# Fitting a nanobody to a charged helix and its adjoining loop

This site on the anaerobic benzoate catabolism transcriptional regulator from Bacillota mixes charged side chains, nonpolar patches and exposed backbone. A binder must cover the nonpolar surface while compensating polar groups for the water they lose.

Target: MKSTVKKSVKKNTKTSAQNRKAKVDTDSYGKIIKDLRIECGLTQSKVAEALGVTPGYISNVENNRASMSLKILIYYAKLTGRTLDDIVGLLEPSYTQDSLDKKISHLTSAMTPAEKKRLIKMIELMR

Starting nanobody: QVQLQESGGGLVQPGGSLRLSCAASGFTSPVGRMSWVRQAPGEGREWVSAIFLLLGTTYYADSVKGRFTIARDNVKNTLYLLMDSLKSDDTAVYYCARIHPGEDDSNVELIWGQGTQVTVSS

Backbone model:
Amino acid sequence: MKSTVKKSVKKNTKTSAQNRKAKVDTDSYGKIIKDLRIECGLTQSKVAEALGVTPGYISNVENNRASMSLKILIYYAKLTGRTLDDIVGLLEPSYTQDSLDKKISHLTSAMTPAEKKRLIKMIELMR
Amino acid sequence: QVQLQESGGGLVQPGGSLRLSCAASGFTSPVGRMSWVRQAPGEGREWVSAIFLLLGTTYYADSVKGRFTIARDNVKNTLYLLMDSLKSDDTAVYYCARIHPGEDDSNVELIWGQGTQVTVSS
Repeated sequence: MKSTVKKSVKKNTKTSAQNRKAKVDTDSYGKIIKDLRIECGLTQSKVAEALGVTPGYISNVENNRASMSLKILIYYAKLTGRTLDDIVGLLEPSYTQDSLDKKISHLTSAMTPAEKKRLIKMIELMR
Repeated sequence: QVQLQESGGGLVQPGGSLRLSCAASGFTSPVGRMSWVRQAPGEGREWVSAIFLLLGTTYYADSVKGRFTIARDNVKNTLYLLMDSLKSDDTAVYYCARIHPGEDDSNVELIWGQGTQVTVSS
């Protein structure tokens, strides 16, 4: 039986917000993985066969009794024609926003002031 | 009990438009794949379009690409097929289908509607 460390919050209530690290809540990941399998029209056995694992392992991942692997995420990205960022964004919605912000920052980092002014004007016209 | 009910079929002239609806009821899961499949008289079933409900990705058969649009209203739990530039070859019974979780979580189940007739004739 797996447990998350939600209990530690109660023991550390005196140092609350400043000591709190963002924790990835994996209790919901299995449901999303199952939902992806359902979307693809596949049985657990078919997914297990494709990945070279047992159906029991797939069941445990989908019920949050085992950790998922990167191989599972890549598998569903390929099956659905989506990027790995898209799949991760289903698991962690905040990842999508952060990833796009970083991409914009990277693309603009080498722009000259003139190029940035043009970009800003184009963005404002799209609103 | 899970059910799919199509509507919106009818008689239309070539070049005309129709909107088919597929109302879903009894489904406890909001995910799965929904599809439109058609069957012309004396022929087998032909896949037309699909939408992945979780991902939102849409797919179309080459024969309808650019003329048909699949869309979903999540609030009404209804799938649509917007058909433009209809041709006589589009005459068929149009079925809605959905893949969803079976009673055993390891499996999937395919549910069909009853169909709605589309006739394209001058």

All structures and binding changes here are computed predictions, not measurements. Numbering runs sequentially along each chain, without an antibody scheme. Each trial mutates the best design so far, called the template, and is compared with it.

## CDR3 and the flank of CDR2

Trial 1. Binder Pro101 rests on target Ile38. What does P101Q do?

Result: Predicted binding is weaker. Gln101 hydrogen-bonds to target Arg37, but the nanobody shifts, and its residues 105 and 106 lose their backbone hydrogen bonds to the target. Proline probably helps shape this loop.

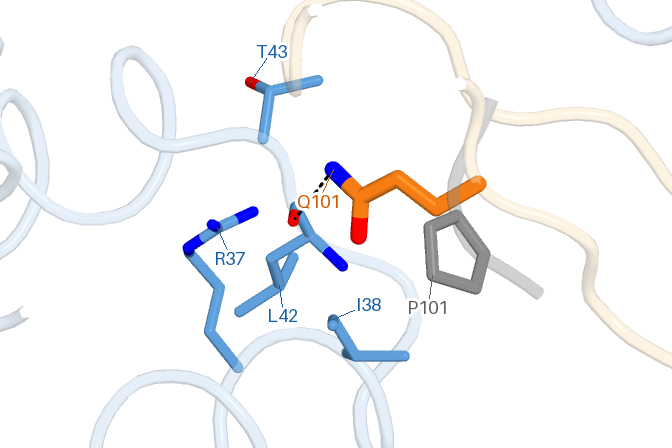
P101Q near target Arg37 and Ile38, with the old binder overlaid on the new pose (old side chain gray, new orange, target blue). Throughout, dashed lines are the polar contacts of just the one model drawn; the text follows the consensus of the predictions, so the two can differ.

Trial 2. Binder Thr57 hydrogen-bonds to target Arg82. How does T57Q fare?

Result: Predicted binding is essentially unchanged, so Thr57 stays. Gln57 lies against the same arginine, perhaps offsetting the lost bond.

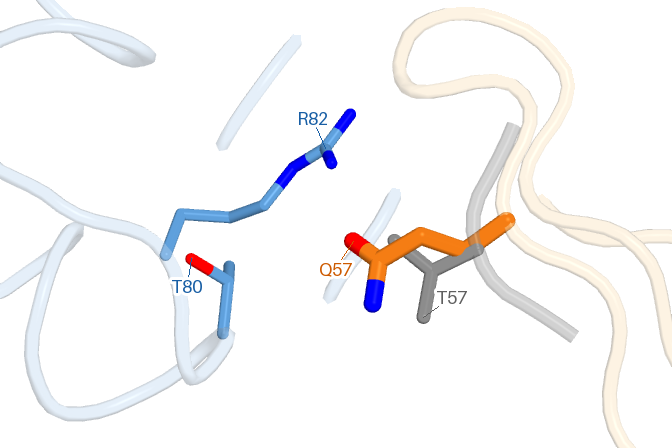
T57Q beside target Thr80 and Arg82.

Trial 3. Binder Ser106 bonds through its backbone to target Arg37 and Gln44, while binder Asn107 only grazes the target. What follows from S106D+N107H?

Result: Predicted binding weakens. No reliable pose emerges, so contacts cannot explain the loss or assign it to either mutation.

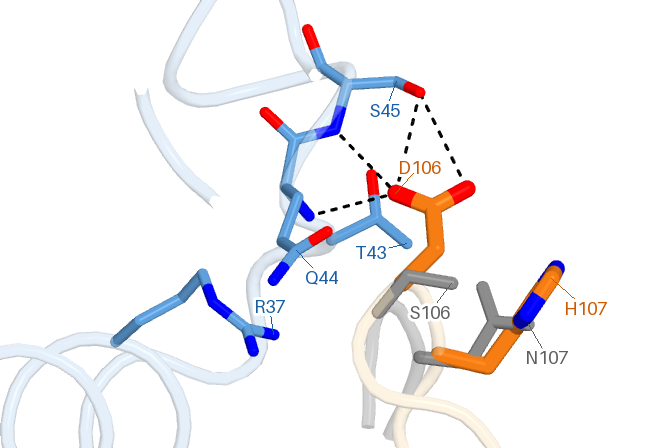
S106D+N107H near target Arg37, Thr43 and Gln44.

Trial 4. Binder Asn107 brushes target Arg37, Ile38 and Thr43. What about N107Y?

Result: The prediction is weaker binding. Tyr107 meets target Thr43, but the pose moves, suggesting that a ring is hard to accommodate.

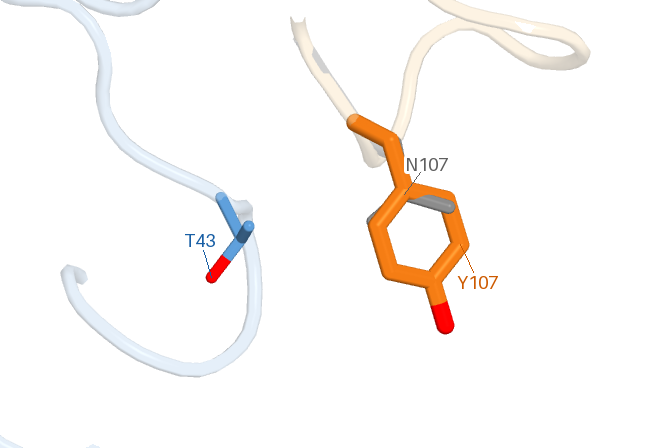
N107Y beside target Thr43.

Trial 5. Binder Tyr59 hydrogen-bonds to the backbone of target Thr80, and binder Ser106 holds target Arg37 and Gln44. What does Y59N+S106T do?

Result: Predicted binding stays level, and neither mutation is kept. Asn59 has no steady contact, while Thr106 preserves serine's interactions. The tyrosine's bond appears dispensable.

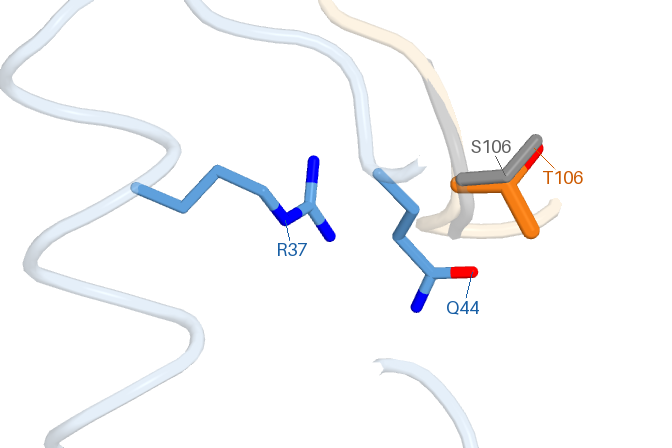
S106T with target Arg37 and Gln44.

## Along the target helix

Trial 6. Binder Val31 sits against target Asp35. What happens with V31G?

Result: Binding is predicted to be weaker. Gly31 bonds to that aspartate through its backbone, but the pose shifts and contacts from binder Thr57, Ile99 and Ser106 are lost. Valine's bulk may help seat the nanobody.

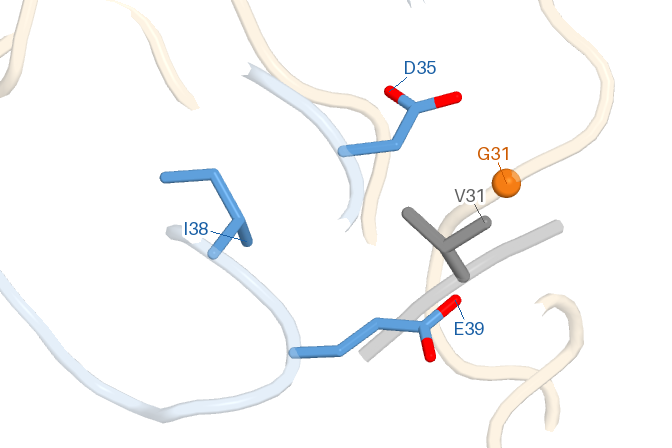
V31G near target Asp35, Ile38 and Glu39.

Trial 7. Binder Asp105 forms a salt bridge with target Lys34 and a backbone hydrogen bond to target Arg37. How does D105E compare?

Result: Predicted binding is similar, and Asp105 remains. Glu105 keeps both interactions and adds a hydrogen bond to target Asn63. Charge seems to matter more than length.

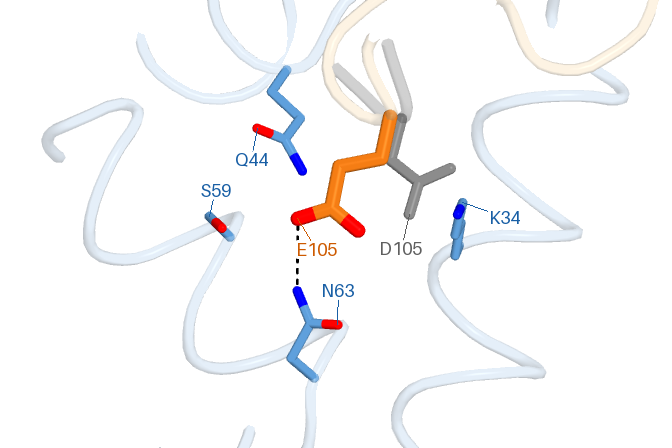
D105E with target Lys34 and Asn63.

Trial 8. Binder Phe52 lies against target Glu39. What does F52L change?

Result: Predicted binding is stronger, and F52L enters the template. Leu52 touches target Glu39 and Thr80. Binder Val31 reaches target Ile38 and binder Thr57 bonds to target Thr80's backbone, although binder Leu54 loses some packing. Leucine may fit this space better than a flat ring.

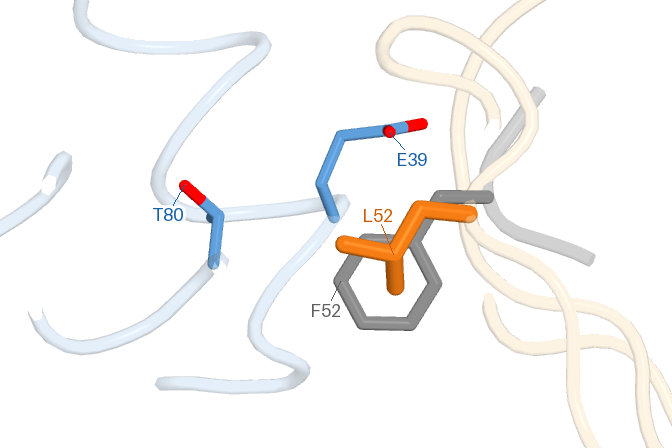
F52L with target Glu39 and Thr80.

Trial 9. Binder Val31 contacts target Asp35 and Ile38, and binder Arg33 skims target Glu39, Cys40 and Gly41. What comes of V31L+R33G?

Result: Predicted binding is much weaker, and the nanobody cannot be placed with confidence. Crowding at position 31 or losing the arginine could be responsible, but the pair does not separate them.

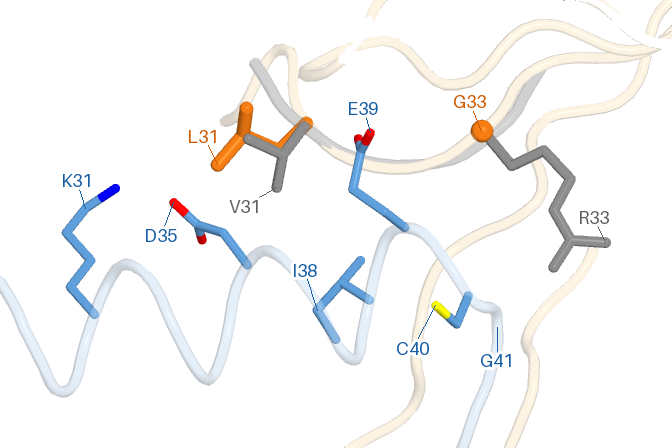
V31L+R33G overlaid on the earlier pose, near target Asp35, Ile38 and Glu39.

## CDR3 at the end of the helix

Trial 10. Binder Asn107 lightly touches target Arg37, Ile38 and Thr43. What does N107D do?

Result: Predicted binding holds steady, and the template keeps Asn107. Asp107 is equally peripheral. Since both variants with a ring here fare worse, size may count more than charge.

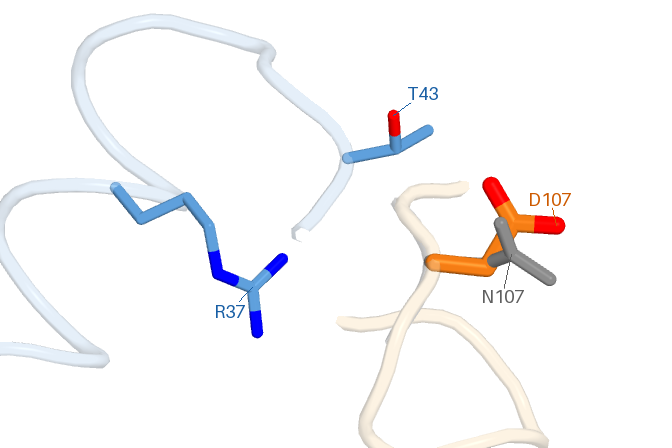
N107D near target Arg37 and Thr43.

Trial 11. Binder Ile99 rests on target Gly41. How does I99T fare?

Result: Predicted binding strengthens, so I99T joins F52L in the template. Thr99 hydrogen-bonds to the backbone of target Ile38. Binder Asn107 gains a backbone bond to target Arg37, and binder Val108 reaches target Leu42. A small hydroxyl side chain probably suits the backbone exposed where the helix ends.

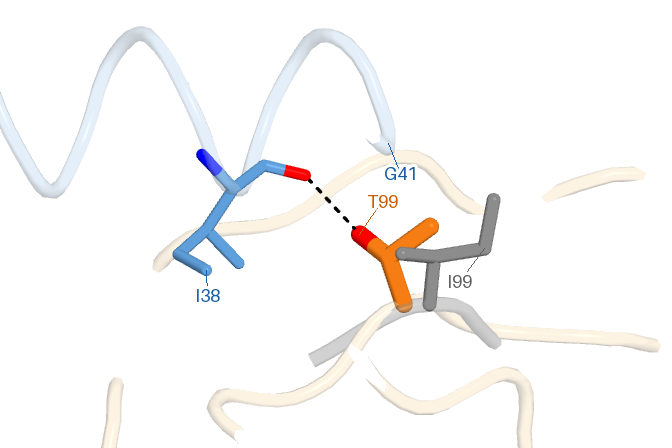
I99T with target Ile38 and Gly41.

Trial 12. Binder Asp105 pairs with target Lys34, and binder Val108 covers target Ile38, Gly41 and Leu42. What happens with D105H+V108N?

Result: Far weaker binding is predicted, with no dependable pose. The pair removes both an acid and a nonpolar contact, and either loss could matter.

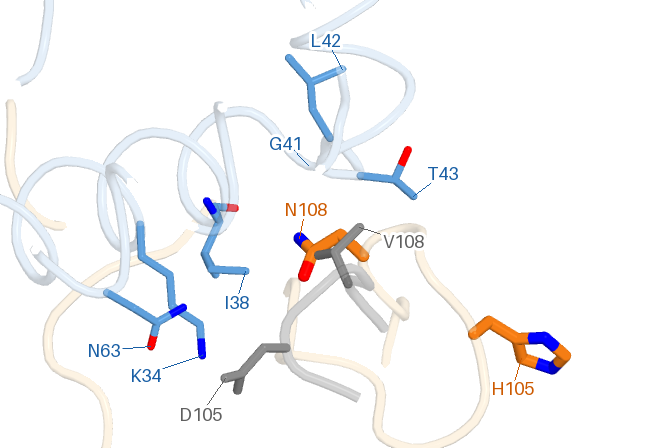
D105H+V108N overlaid on the earlier pose, near target Lys34, Ile38 and Leu42.

## Around target Ile38 and Glu39

Trial 13. Binder Leu54 touches target Glu39 and Leu90, bonding to the glutamate through its backbone. What does L54H do?

Result: Predicted binding is much weaker. His54 retains the bond and the leucine contact, but binder Gly32 and Asn107 lose backbone bonds to the target. A polar ring may sit poorly on this partly nonpolar patch.

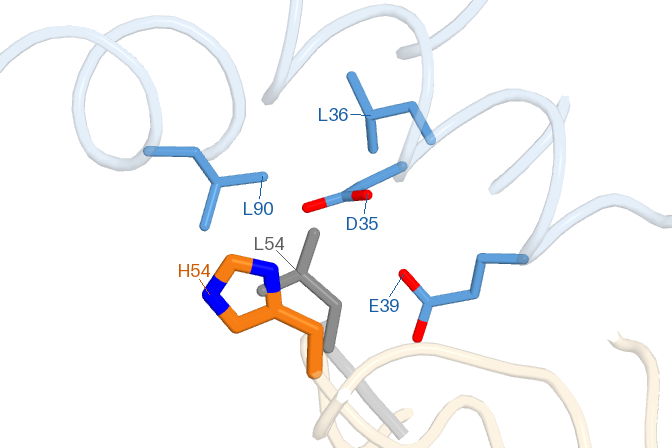
L54H near target Leu36, Glu39 and Leu90.

Trial 14. Binder His100 scarcely reaches target Ile38. What about H100Q?

Result: Predicted binding is about the same, so His100 stays. Gln100 is just as marginal, which probably explains the tolerance, although binder Tyr59 gains a bond to target Leu79's backbone.

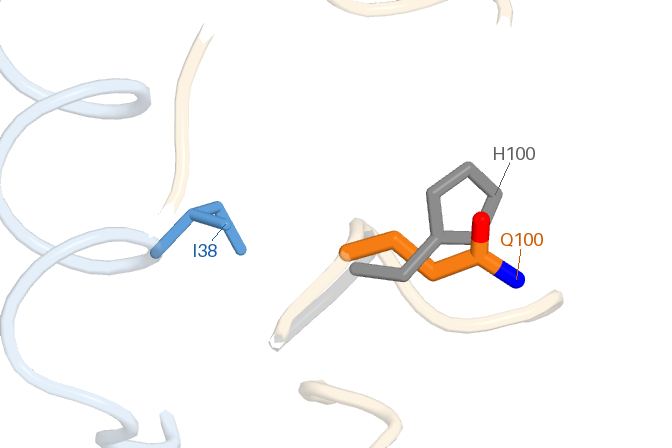
H100Q beside target Ile38.

Trial 15. Binder Leu53 hydrogen-bonds to target Glu39 through its backbone. How does L53R compare?

Result: Predicted binding weakens sharply. Arg53 keeps that bond but forms no salt bridge, and binder Thr57 and Asn107 lose hydrogen bonds to the target. The local contacts do not explain so large a drop.

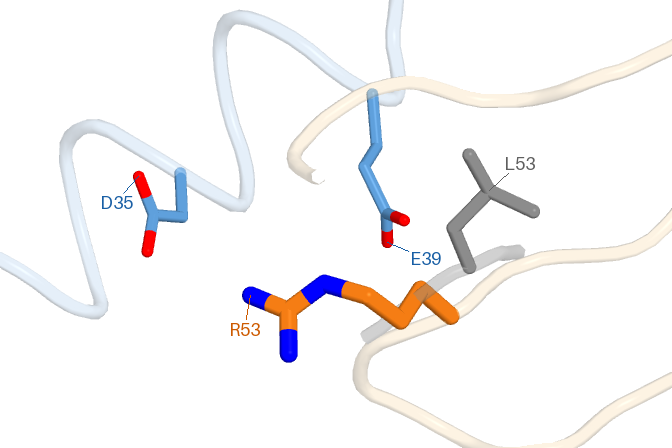
L53R near target Asp35 and Glu39, with the old binder overlaid on the new pose.

Trial 16. Binder Thr99 bonds to the backbone of target Ile38. What follows from T99L?

Result: The prediction is far weaker binding. Leu99 only brushes the target, and binder Arg33 loses a bond to target Cys40's backbone. This supports the inference that position 99 favors a compact hydrogen-bond donor.

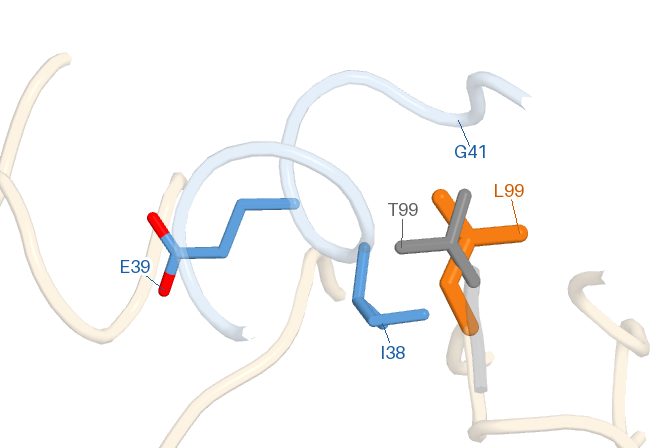
T99L near target Ile38, Glu39 and Gly41.

## CDR2 facing target Thr80 and Arg82

Trial 17. Binder Leu52 contacts target Glu39 and Thr80. What does L52H do?

Result: Predicted binding is weaker. His52 touches the same residues, but binder Thr57 switches its bond from target Thr80 to Arg82, and binder Asn107 loses its backbone bond. As with phenylalanine, a ring seems less suitable than leucine.

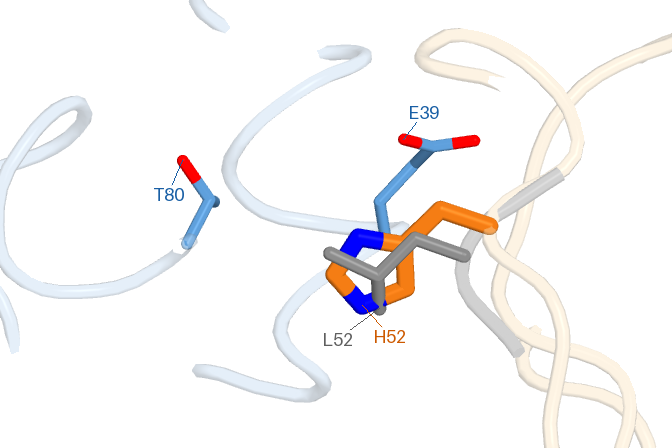
L52H with target Glu39 and Thr80.

Trial 18. Binder Leu55 nestles among target Leu36, Thr80, Arg82, Ile87 and Leu90, with backbone bonds to target Glu39 and Arg82. Binder Tyr59 bonds to target Thr80's backbone. What comes of L55D+Y59S?

Result: Predicted binding is stronger, and both mutations are kept. Asp55 loses the backbone bonds but forms a salt bridge with target Arg82 and still touches target Leu90. Ser59 makes no lasting contact, while binder Arg33 gains a bond to target Glu39's backbone. The charge pair plausibly outweighs the lost contacts, though neither mutation is tested alone.

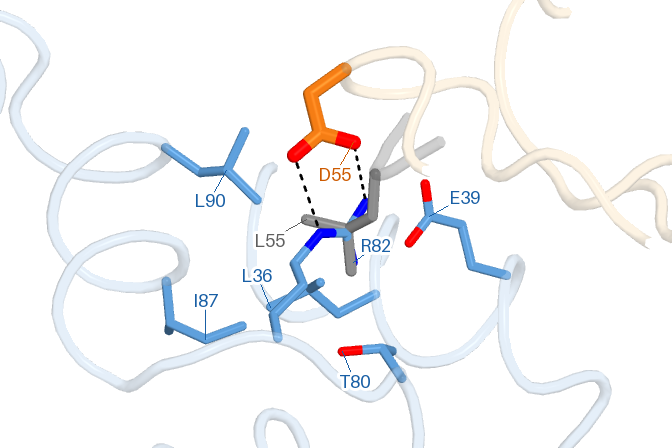
L55D near target Thr80, Arg82 and Leu90.

## The whole interface

The best design carries F52L+L55D+Y59S+I99T. Its predicted binding is much stronger than the starting nanobody's, and its interface is modelled with confidence.

Final nanobody: QVQLQESGGGLVQPGGSLRLSCAASGFTSPVGRMSWVRQAPGEGREWVSAILLLDGTTSYADSVKGRFTIARDNVKNTLYLLMDSLKSDDTAVYYCARTHPGEDDSNVELIWGQGTQVTVSS

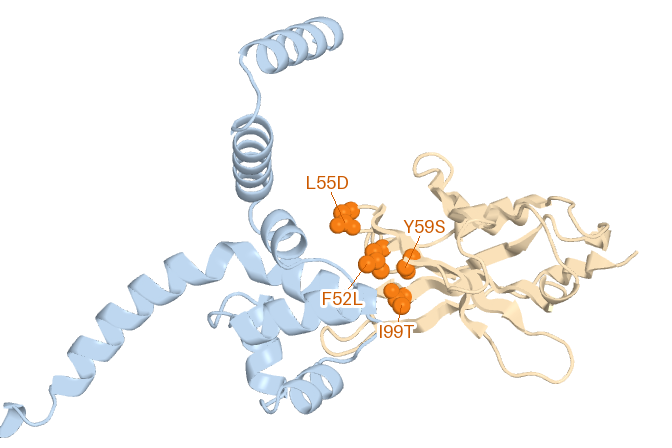
The final complex, with the target pale blue, the binder pale orange and the mutated side chains as orange spheres.

The predictions favor a binder that combines backbone hydrogen bonds with modest nonpolar side chains. Binder residues 53 and 54 use their backbones to hold target Glu39, while binder residues 105 and 106 together hold target Arg37 and Gln44. Binder Val31, Pro101 and Val108 surround target Ile38, and leucine is the best residue tried at binder positions 52, 53 and 54.

For polar contacts, the predictions favor threonine at binder position 99 and either acid at 105, facing target Lys34. Binder Asp55 opposite target Arg82 is also favored, at least alongside binder Ser59. Binder positions 57, 59 and 100 appear to tolerate other polar residues, and 106 accepts threonine.

On the binder, the predictions argue against rings at 52, 54 and 107, glycine at 31, arginine at 53, leucine at 99 and glutamine at 101. They also disfavor S106D+N107H, V31L+R33G and D105H+V108N, each judged only as a pair.